Designing an antibody Fv against ribosomal protein mS42

An aspartate on a helix, with hydrophobic side chains and a lysine nearby, marks this site on the small ribosomal subunit protein mS42 of Schizosaccharomyces pombe. All structures and binding outcomes here are computed predictions, not assay measurements.

Target: MSFQQRFARALDVGYKNFLSKDAVRNIFAYDNHLRGLVQKECKIHQTPYRVPSDLMVQSASDPARANLFNYSSQLVNHDFFFSGLISPERPSADADLGAINLKPGIDASFGSFGELKSQMVDVGNSVFGDGWLWLVYSPEKSLFSLLCTYNASNAFLWGTGFPKFRTNAIVPLLCVNLWQYAYLDDYGLNGKKMYITKWWDMINWTVVNNRFQATRIESL

Starting Fv: VH: QIQLVQSGSELKKPGASVKVSCKASGYTFTSYYMNWVRQAPGQGLEWIGWINTYTGNPTYAEDFKGRFVFSLDTSVSTAYLQISSLKAEDTAVYFCARDYRYSYGAFDIWGQGTTVTVSS VL: DIQMTQSPSFLSASVGDRVTITCRASQSISSYLAWYQQKPGQPPKLLIYAASSLQSGVPDRFSGSGSGTDYTLTISSLQAEDVAVYYCQQSYRTPYTFGGGTKVEIK

In silico complex, binder last:
Amino acid sequence: MSFQQRFARALDVGYKNFLSKDAVRNIFAYDNHLRGLVQKECKIHQTPYRVPSDLMVQSASDPARANLFNYSSQLVNHDFFFSGLISPERPSADADLGAINLKPGIDASFGSFGELKSQMVDVGNSVFGDGWLWLVYSPEKSLFSLLCTYNASNAFLWGTGFPKFRTNAIVPLLCVNLWQYAYLDDYGLNGKKMYITKWWDMINWTVVNNRFQATRIESL
Amino acid sequence: QIQLVQSGSELKKPGASVKVSCKASGYTFTSYYMNWVRQAPGQGLEWIGWINTYTGNPTYAEDFKGRFVFSLDTSVSTAYLQISSLKAEDTAVYFCARDYRYSYGAFDIWGQGTTVTVSS
Amino acid sequence: DIQMTQSPSFLSASVGDRVTITCRASQSISSYLAWYQQKPGQPPKLLIYAASSLQSGVPDRFSGSGSGTDYTLTISSLQAEDVAVYYCQQSYRTPYTFGGGTKVEIK
Repeated sequence: MSFQQRFARALDVGYKNFLSKDAVRNIFAYDNHLRGLVQKECKIHQTPYRVPSDLMVQSASDPARANLFNYSSQLVNHDFFFSGLISPERPSADADLGAINLKPGIDASFGSFGELKSQMVDVGNSVFGDGWLWLVYSPEKSLFSLLCTYNASNAFLWGTGFPKFRTNAIVPLLCVNLWQYAYLDDYGLNGKKMYITKWWDMINWTVVNNRFQATRIESL
Repeated sequence: QIQLVQSGSELKKPGASVKVSCKASGYTFTSYYMNWVRQAPGQGLEWIGWINTYTGNPTYAEDFKGRFVFSLDTSVSTAYLQISSLKAEDTAVYFCARDYRYSYGAFDIWGQGTTVTVSS
Repeated sequence: DIQMTQSPSFLSASVGDRVTITCRASQSISSYLAWYQQKPGQPPKLLIYAASSLQSGVPDRFSGSGSGTDYTLTISSLQAEDVAVYYCQQSYRTPYTFGGGTKVEIK
């Protein structure tokens, strides 16, 4: 199922109280443009075409293929972002069920979901420029934390390829797109704080919990 | 139909103990925290604490630590509040309440309340 | 602890009137606020969660608004069955705390 097929309803009606259908369509048009750029970069560098996540990993530490990394990483980030949102068709109650399993860890790391919201809004609004804000989990520390990445950087490769004395892997669970194209259409240049605030109500906590539980099963 | 049904009213003397039950039906008991709230006669609502119904781990508001003890019997989908060394000021209606919107912390289903009267 | 100050403590209005009840938190609670209705001899009933989201089965004459520290419950057209005590409650940080209540009566 294609990326656009998976989000057909969001393209049709948008995300009520969050993003208009026109804003969603513009983001997906940009996503489709990036897919064309990935294909072009693969041809230029004689890299066999693969799914964006594979291309992102292959190009991560290669300065000659920086464009391939940036385009493929942004595609991976888009998928993670939209896959973490409550579907326009589904009741929010089902989305909230996963939060019970996260609550002990969220409370221990941030104090509460409310305090996490406050921190995400404040940290996200303080990012100057384009980038992403992530909720991540550290298995070593048994703690959740926030991470900012700039431009097309991501939390999936954070800690990999670092100096040998860094052994901490982190697991991304949730992200919000802070590039201006994500919020400009509906919120304007001065509406970034309101965009992040409205995004909070669209989080599918069942998806976040599934991402968290999948990591715990692998580590056992 | 989702319900919380509590045990009946209790009349106790100072120094006694009481155990209030809260039986859940119509939903998966261990998937939702159970909260306890009290209301003294003519007064407002006061949160006592919650219990994680899967792990059995309780959390108490500071004023209720010590004499107030939460427990569970998951085999019959029941939560309990035990109050020891009862005082006259413990006279109140005690409610159990389900925390439904965890990311927001709202109580969508309440028990009918159990009146505990402490008098000599 | 987060203190919730609710006003007025009592109001009397006619059927059809627009009624507003306010709730102020001692610090920002980021819309982690619920509104409850309690009739005599009954448990509280959830009306509004997340400051402005209407609970299923609640009449749409009830609405919630506000942000930060200041929140409002509005009844757009008061009905006879709305005679009750109304409470706000924050869930931003433990211990969860309630406002002092607002008793609503019909003139």

Antibody residues carry HC (heavy chain) or LC (light chain) and are numbered sequentially along each chain; unprefixed residues belong to the target. Initially, CDR-H3 hydrogen-bonds to that aspartate, D96, HC aromatic rings cover L97, I100 and K103, and the LC meets the stretch from S112 to S118. Each step mutates the reference, the best design so far.

1. HC Y54->N + HC S103->T is predicted to be strongly unfavorable. HC Y54 has no steady contact, whereas HC S103 hydrogen-bonds to D96 and rests against F113 and W205. The variant cannot be placed on the target with confidence, so its contacts offer no explanation. The starting design remains the reference.

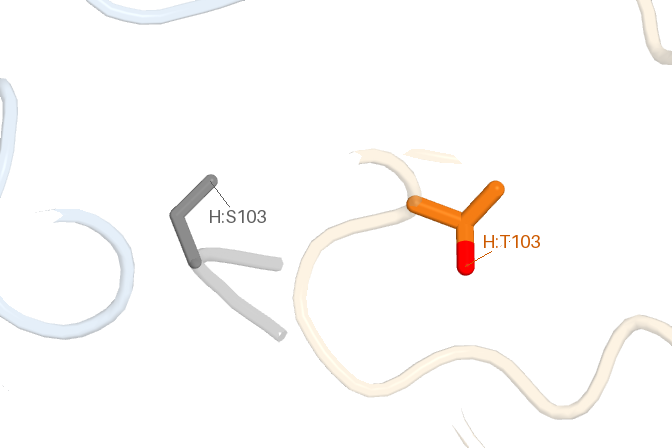
HC S103->T, with the old binder laid onto the new pose, the old side chain gray and the new orange; target residues, blue in close-ups, are too distant to draw. These views use one predicted model apiece and draw its polar contacts as dashes; the text follows the consensus of the predictions, so the two can differ.

2. The HC Y54->N + HC N57->R variant is predicted to bind slightly better. In CDR-H2, HC N54 gains a hydrogen bond to N101, while neither residue at HC 57 makes steady contact. The amide pairing plausibly helps, though it is not tested alone. Both mutations enter the reference, and suspicion for step 1 shifts toward the threonine.

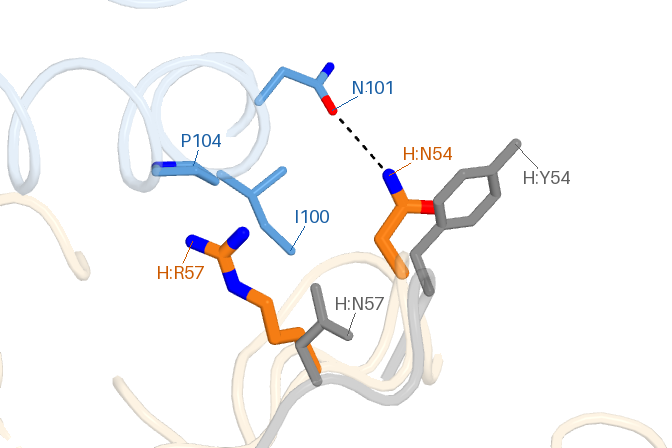
HC Y54->N + HC N57->R beside I100, N101 and P104.

3. Predicted binding after HC Y33->W + HC R57->N is worse than that of the reference. In CDR-H1, tryptophan keeps the tyrosine's contacts with I100 and K103 and adds P104, but HC N54 loses its bond to N101. The larger ring may displace the neighboring loop, although the reversion could also contribute. Neither mutation is kept.

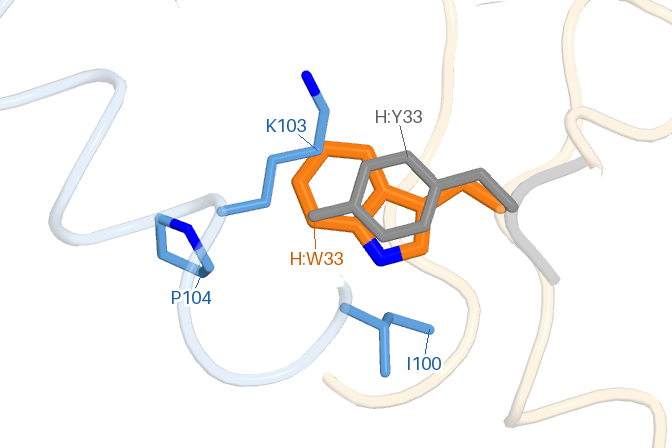
HC Y33->W beside I100, K103 and P104.

4. HC R57->N + HC S103->N has essentially no predicted effect. HC N103 still lies against F113 but lacks the serine's hydrogen bonds to D96. The bonds from HC Y102 to D96 and HC N54 to N101 also disappear. A new salt bridge between HC R101 and D96 may compensate. The reference stands.

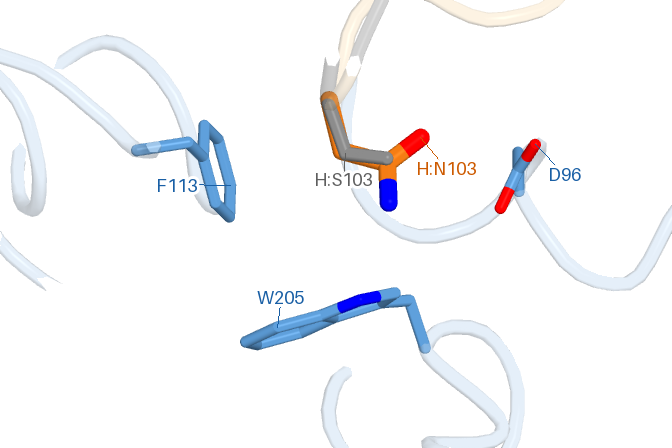
HC S103->N with D96, F113 and W205.

5. The HC R57->N + HC S103->G variant is expected to bind worse and is dropped. The same hydrogen bonds vanish, no salt bridge replaces them, and glycine only grazes F113. Since this variant differs from the previous one only at HC 103, a side chain against that ring appears useful.

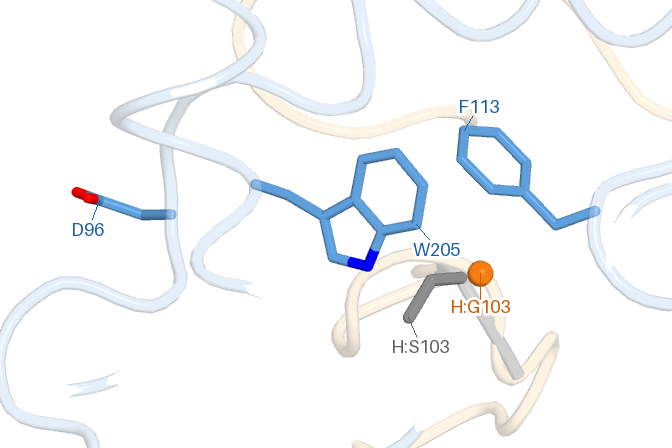
HC S103->G with D96, F113 and W205.

6. Computed binding after HC R57->N + HC Y100->F is slightly better than the reference's. Removing the hydroxyl leaves a CDR-H3 ring that brushes D96, where tyrosine has no steady contact. HC S103 gains packing with W205, while HC Y104 loses packing with W200. These shifts do not clearly explain the gain. Both mutations carry forward, restoring the original HC N57.

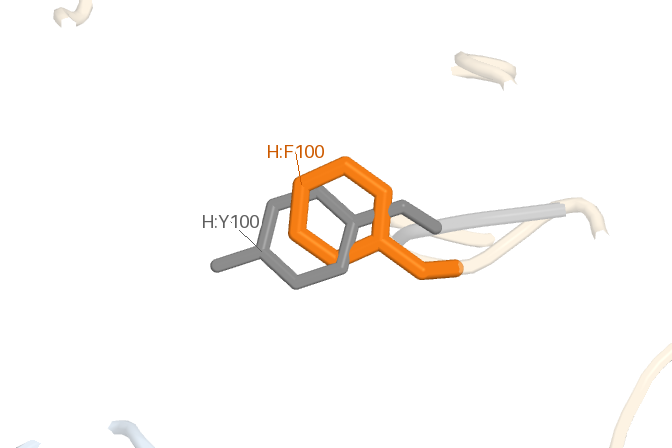
HC Y100->F, with no target residue near enough to draw.

7. HC S31->I + HC F100->Y is modelled as strongly unfavorable and is discarded. HC S31 and HC F100 only skim I100 and D96, respectively, yet the variant has no reliable placement. Earlier references tolerate HC Y100, so the bulky, hydrophobic isoleucine in CDR-H1 is the likelier cause.

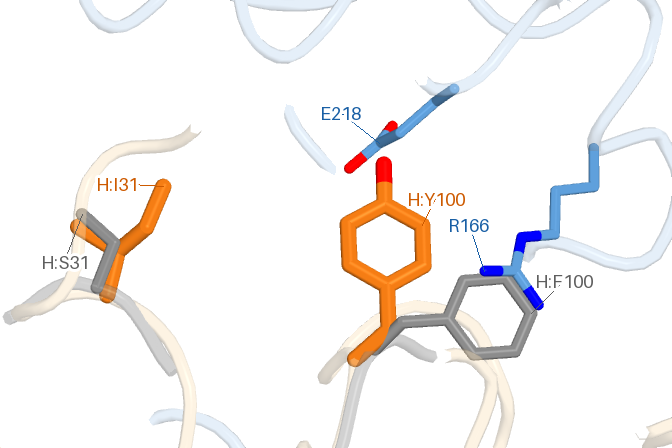
HC S31->I + HC F100->Y near R166 and E218, with the old binder laid onto the new pose.

8. The LC Y92->S variant is predicted to bind far worse. This CDR-L3 tyrosine lies across G114, E115 and S118, hydrogen-bonds to S118, and bonds through its backbone to S112. With serine, no trustworthy arrangement of the complex emerges, probably because so short a side chain cannot cover the helix. Tyrosine stays.

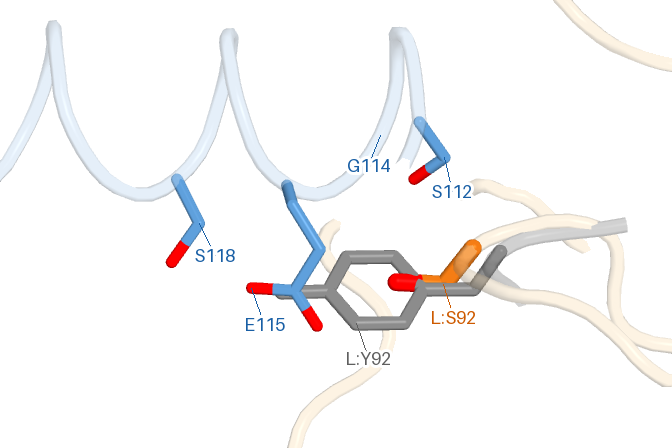
LC Y92->S with S112, G114, E115 and S118.

9. Predicted binding after HC Y102->N is better than that of the reference. Asparagine gives up contact with K103 but preserves the backbone bond to D96 and the packing against A99 and I100, while HC Y104 regains W200. A smaller residue may let CDR-H3 settle more comfortably. This variant becomes the reference.

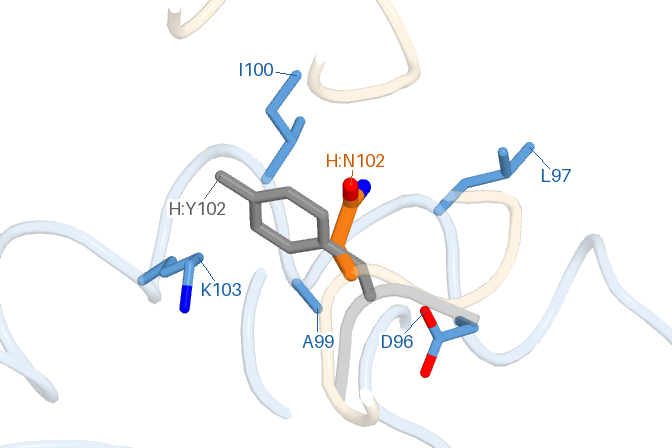
HC Y102->N among D96, L97, A99, I100 and K103.

10. HC Y33->D + HC S103->T is computed to be unfavorable. HC D33 and HC D99 both form salt bridges to K103, but the tyrosine's contact with I100 is gone. HC T103 keeps a side-chain bond to D96 and loses the serine's backbone bond. The cost of desolvating charges, or crowding by threonine's methyl group, could be responsible. Neither mutation is retained.

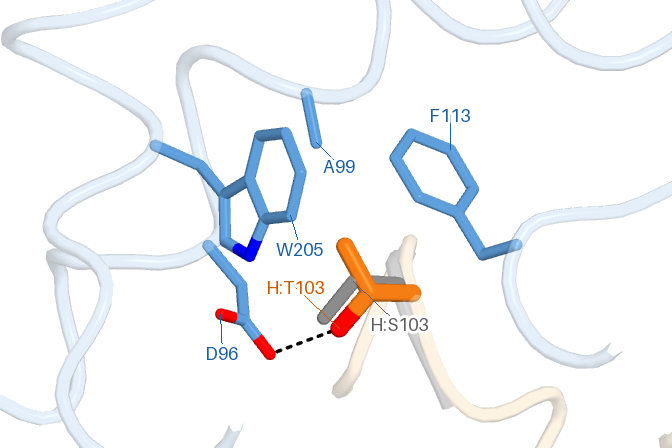
HC S103->T with D96, A99, F113 and W205.

11. The HC T53->I + HC N54->Y + LC Y96->Q variant is expected to bind worse. HC 53 and LC 96 lose their marginal contacts with I100 and K103, respectively, and HC 54 trades its hydrogen bond to N101 for a glancing touch. This fits a useful role for HC N54 without isolating it. The reference is unchanged.

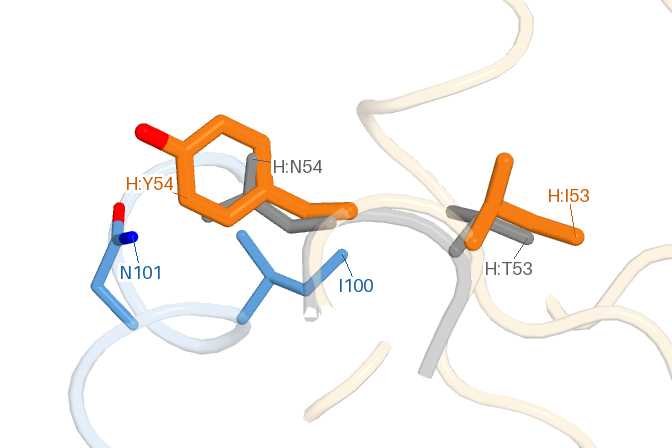
HC T53->I + HC N54->Y beside I100 and N101.

12. Modelled binding after HC S31->N + HC N35->H + HC N102->T is better than the reference's. HC N31 settles against L97, which serine hardly reaches. HC T102 keeps the backbone bond to D96 and contact with A99, exchanging I100 for K103. HC 35 has no steady target contact before or after, so any effect there is probably indirect. No single mutation can take the credit, and all three carry forward.

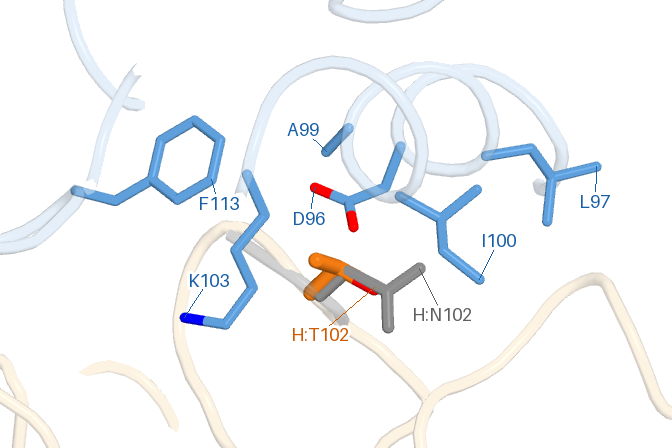
HC N102->T among D96, L97, A99, I100, K103 and F113.

13. HC Y33->V is predicted to be about neutral. Valine covers I100 and K103 as tyrosine does, suggesting that this patch needs nonpolar surface more than a ring. HC N52 and HC N54 gain contact with I100, while HC Y32 loses L97. The reference keeps tyrosine.

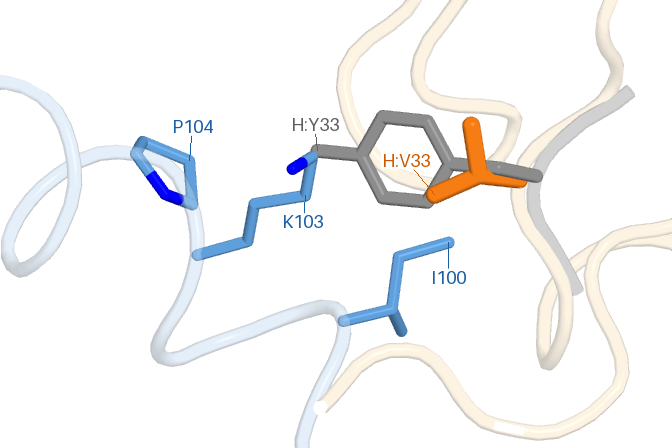
HC Y33->V beside I100, K103 and P104.

14. The HC R101->N + LC Y92->R variant is predicted to bind worse and is set aside. LC R92 adds a salt bridge to E115 and a bond to the G114 backbone, but loses the ring's packing with S118. HC N101 scarcely reaches D96, against which the arginine rests, and HC N31 and HC N54 lose their contacts. The polar gains apparently fail to repay these losses, though either mutation could be responsible.

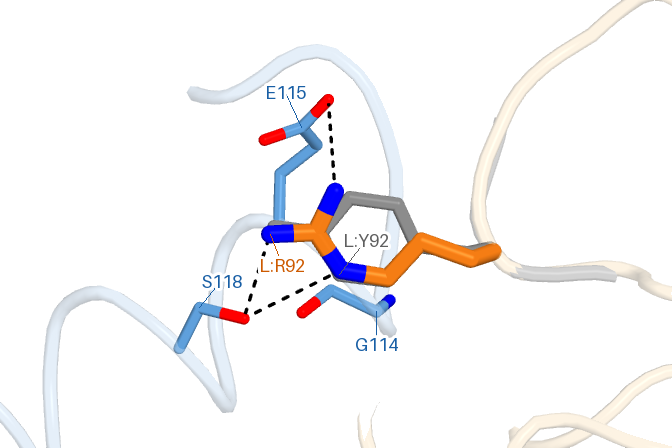
LC Y92->R with G114, E115 and S118.

The best design comes from step 12 and is predicted to bind far better than the start, with a confidently modelled interface. It carries HC S31->N + HC N35->H + HC Y54->N + HC Y100->F + HC Y102->T.

Final Fv: VH: QIQLVQSGSELKKPGASVKVSCKASGYTFTNYYMHWVRQAPGQGLEWIGWINTNTGNPTYAEDFKGRFVFSLDTSVSTAYLQISSLKAEDTAVYFCARDFRTSYGAFDIWGQGTTVTVSS VL: DIQMTQSPSFLSASVGDRVTITCRASQSISSYLAWYQQKPGQPPKLLIYAASSLQSGVPDRFSGSGSGTDYTLTISSLQAEDVAVYYCQQSYRTPYTFGGGTKVEIK

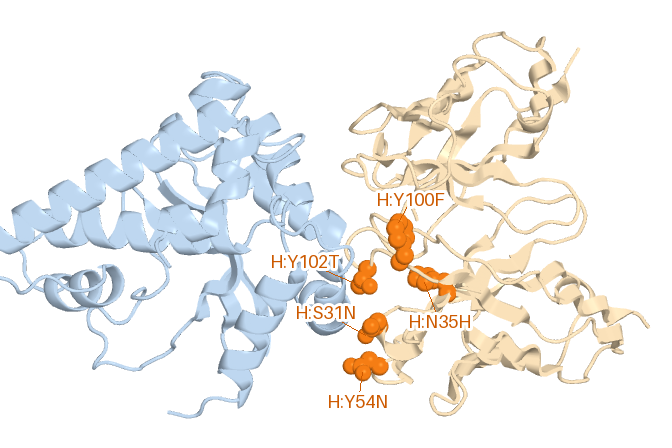
The final complex, with the target pale blue, the binder pale orange and side chains that differ from the start as orange spheres.

The predictions favor a CDR-H3 that holds D96 through backbone hydrogen bonds, with compact threonine or asparagine at HC 102, serine at HC 103 against F113 and W205, and HC Y104 reaching W200 and D201. They favor tyrosine at LC 92 along the G114 to S118 helix, supported by the unchanged LC S30, LC Y32 and LC R93. Tyrosine or valine at HC 33 suits I100 and K103, and asparagines at HC 31 and HC 54 meet L97 and N101.

The predictions argue most directly against serine at LC 92, glycine at HC 103 and tyrosine at HC 102. Combined mutations also cast doubt on isoleucine at HC 31, threonine at HC 103, tryptophan at HC 33, and trading an interface tyrosine for a salt bridge.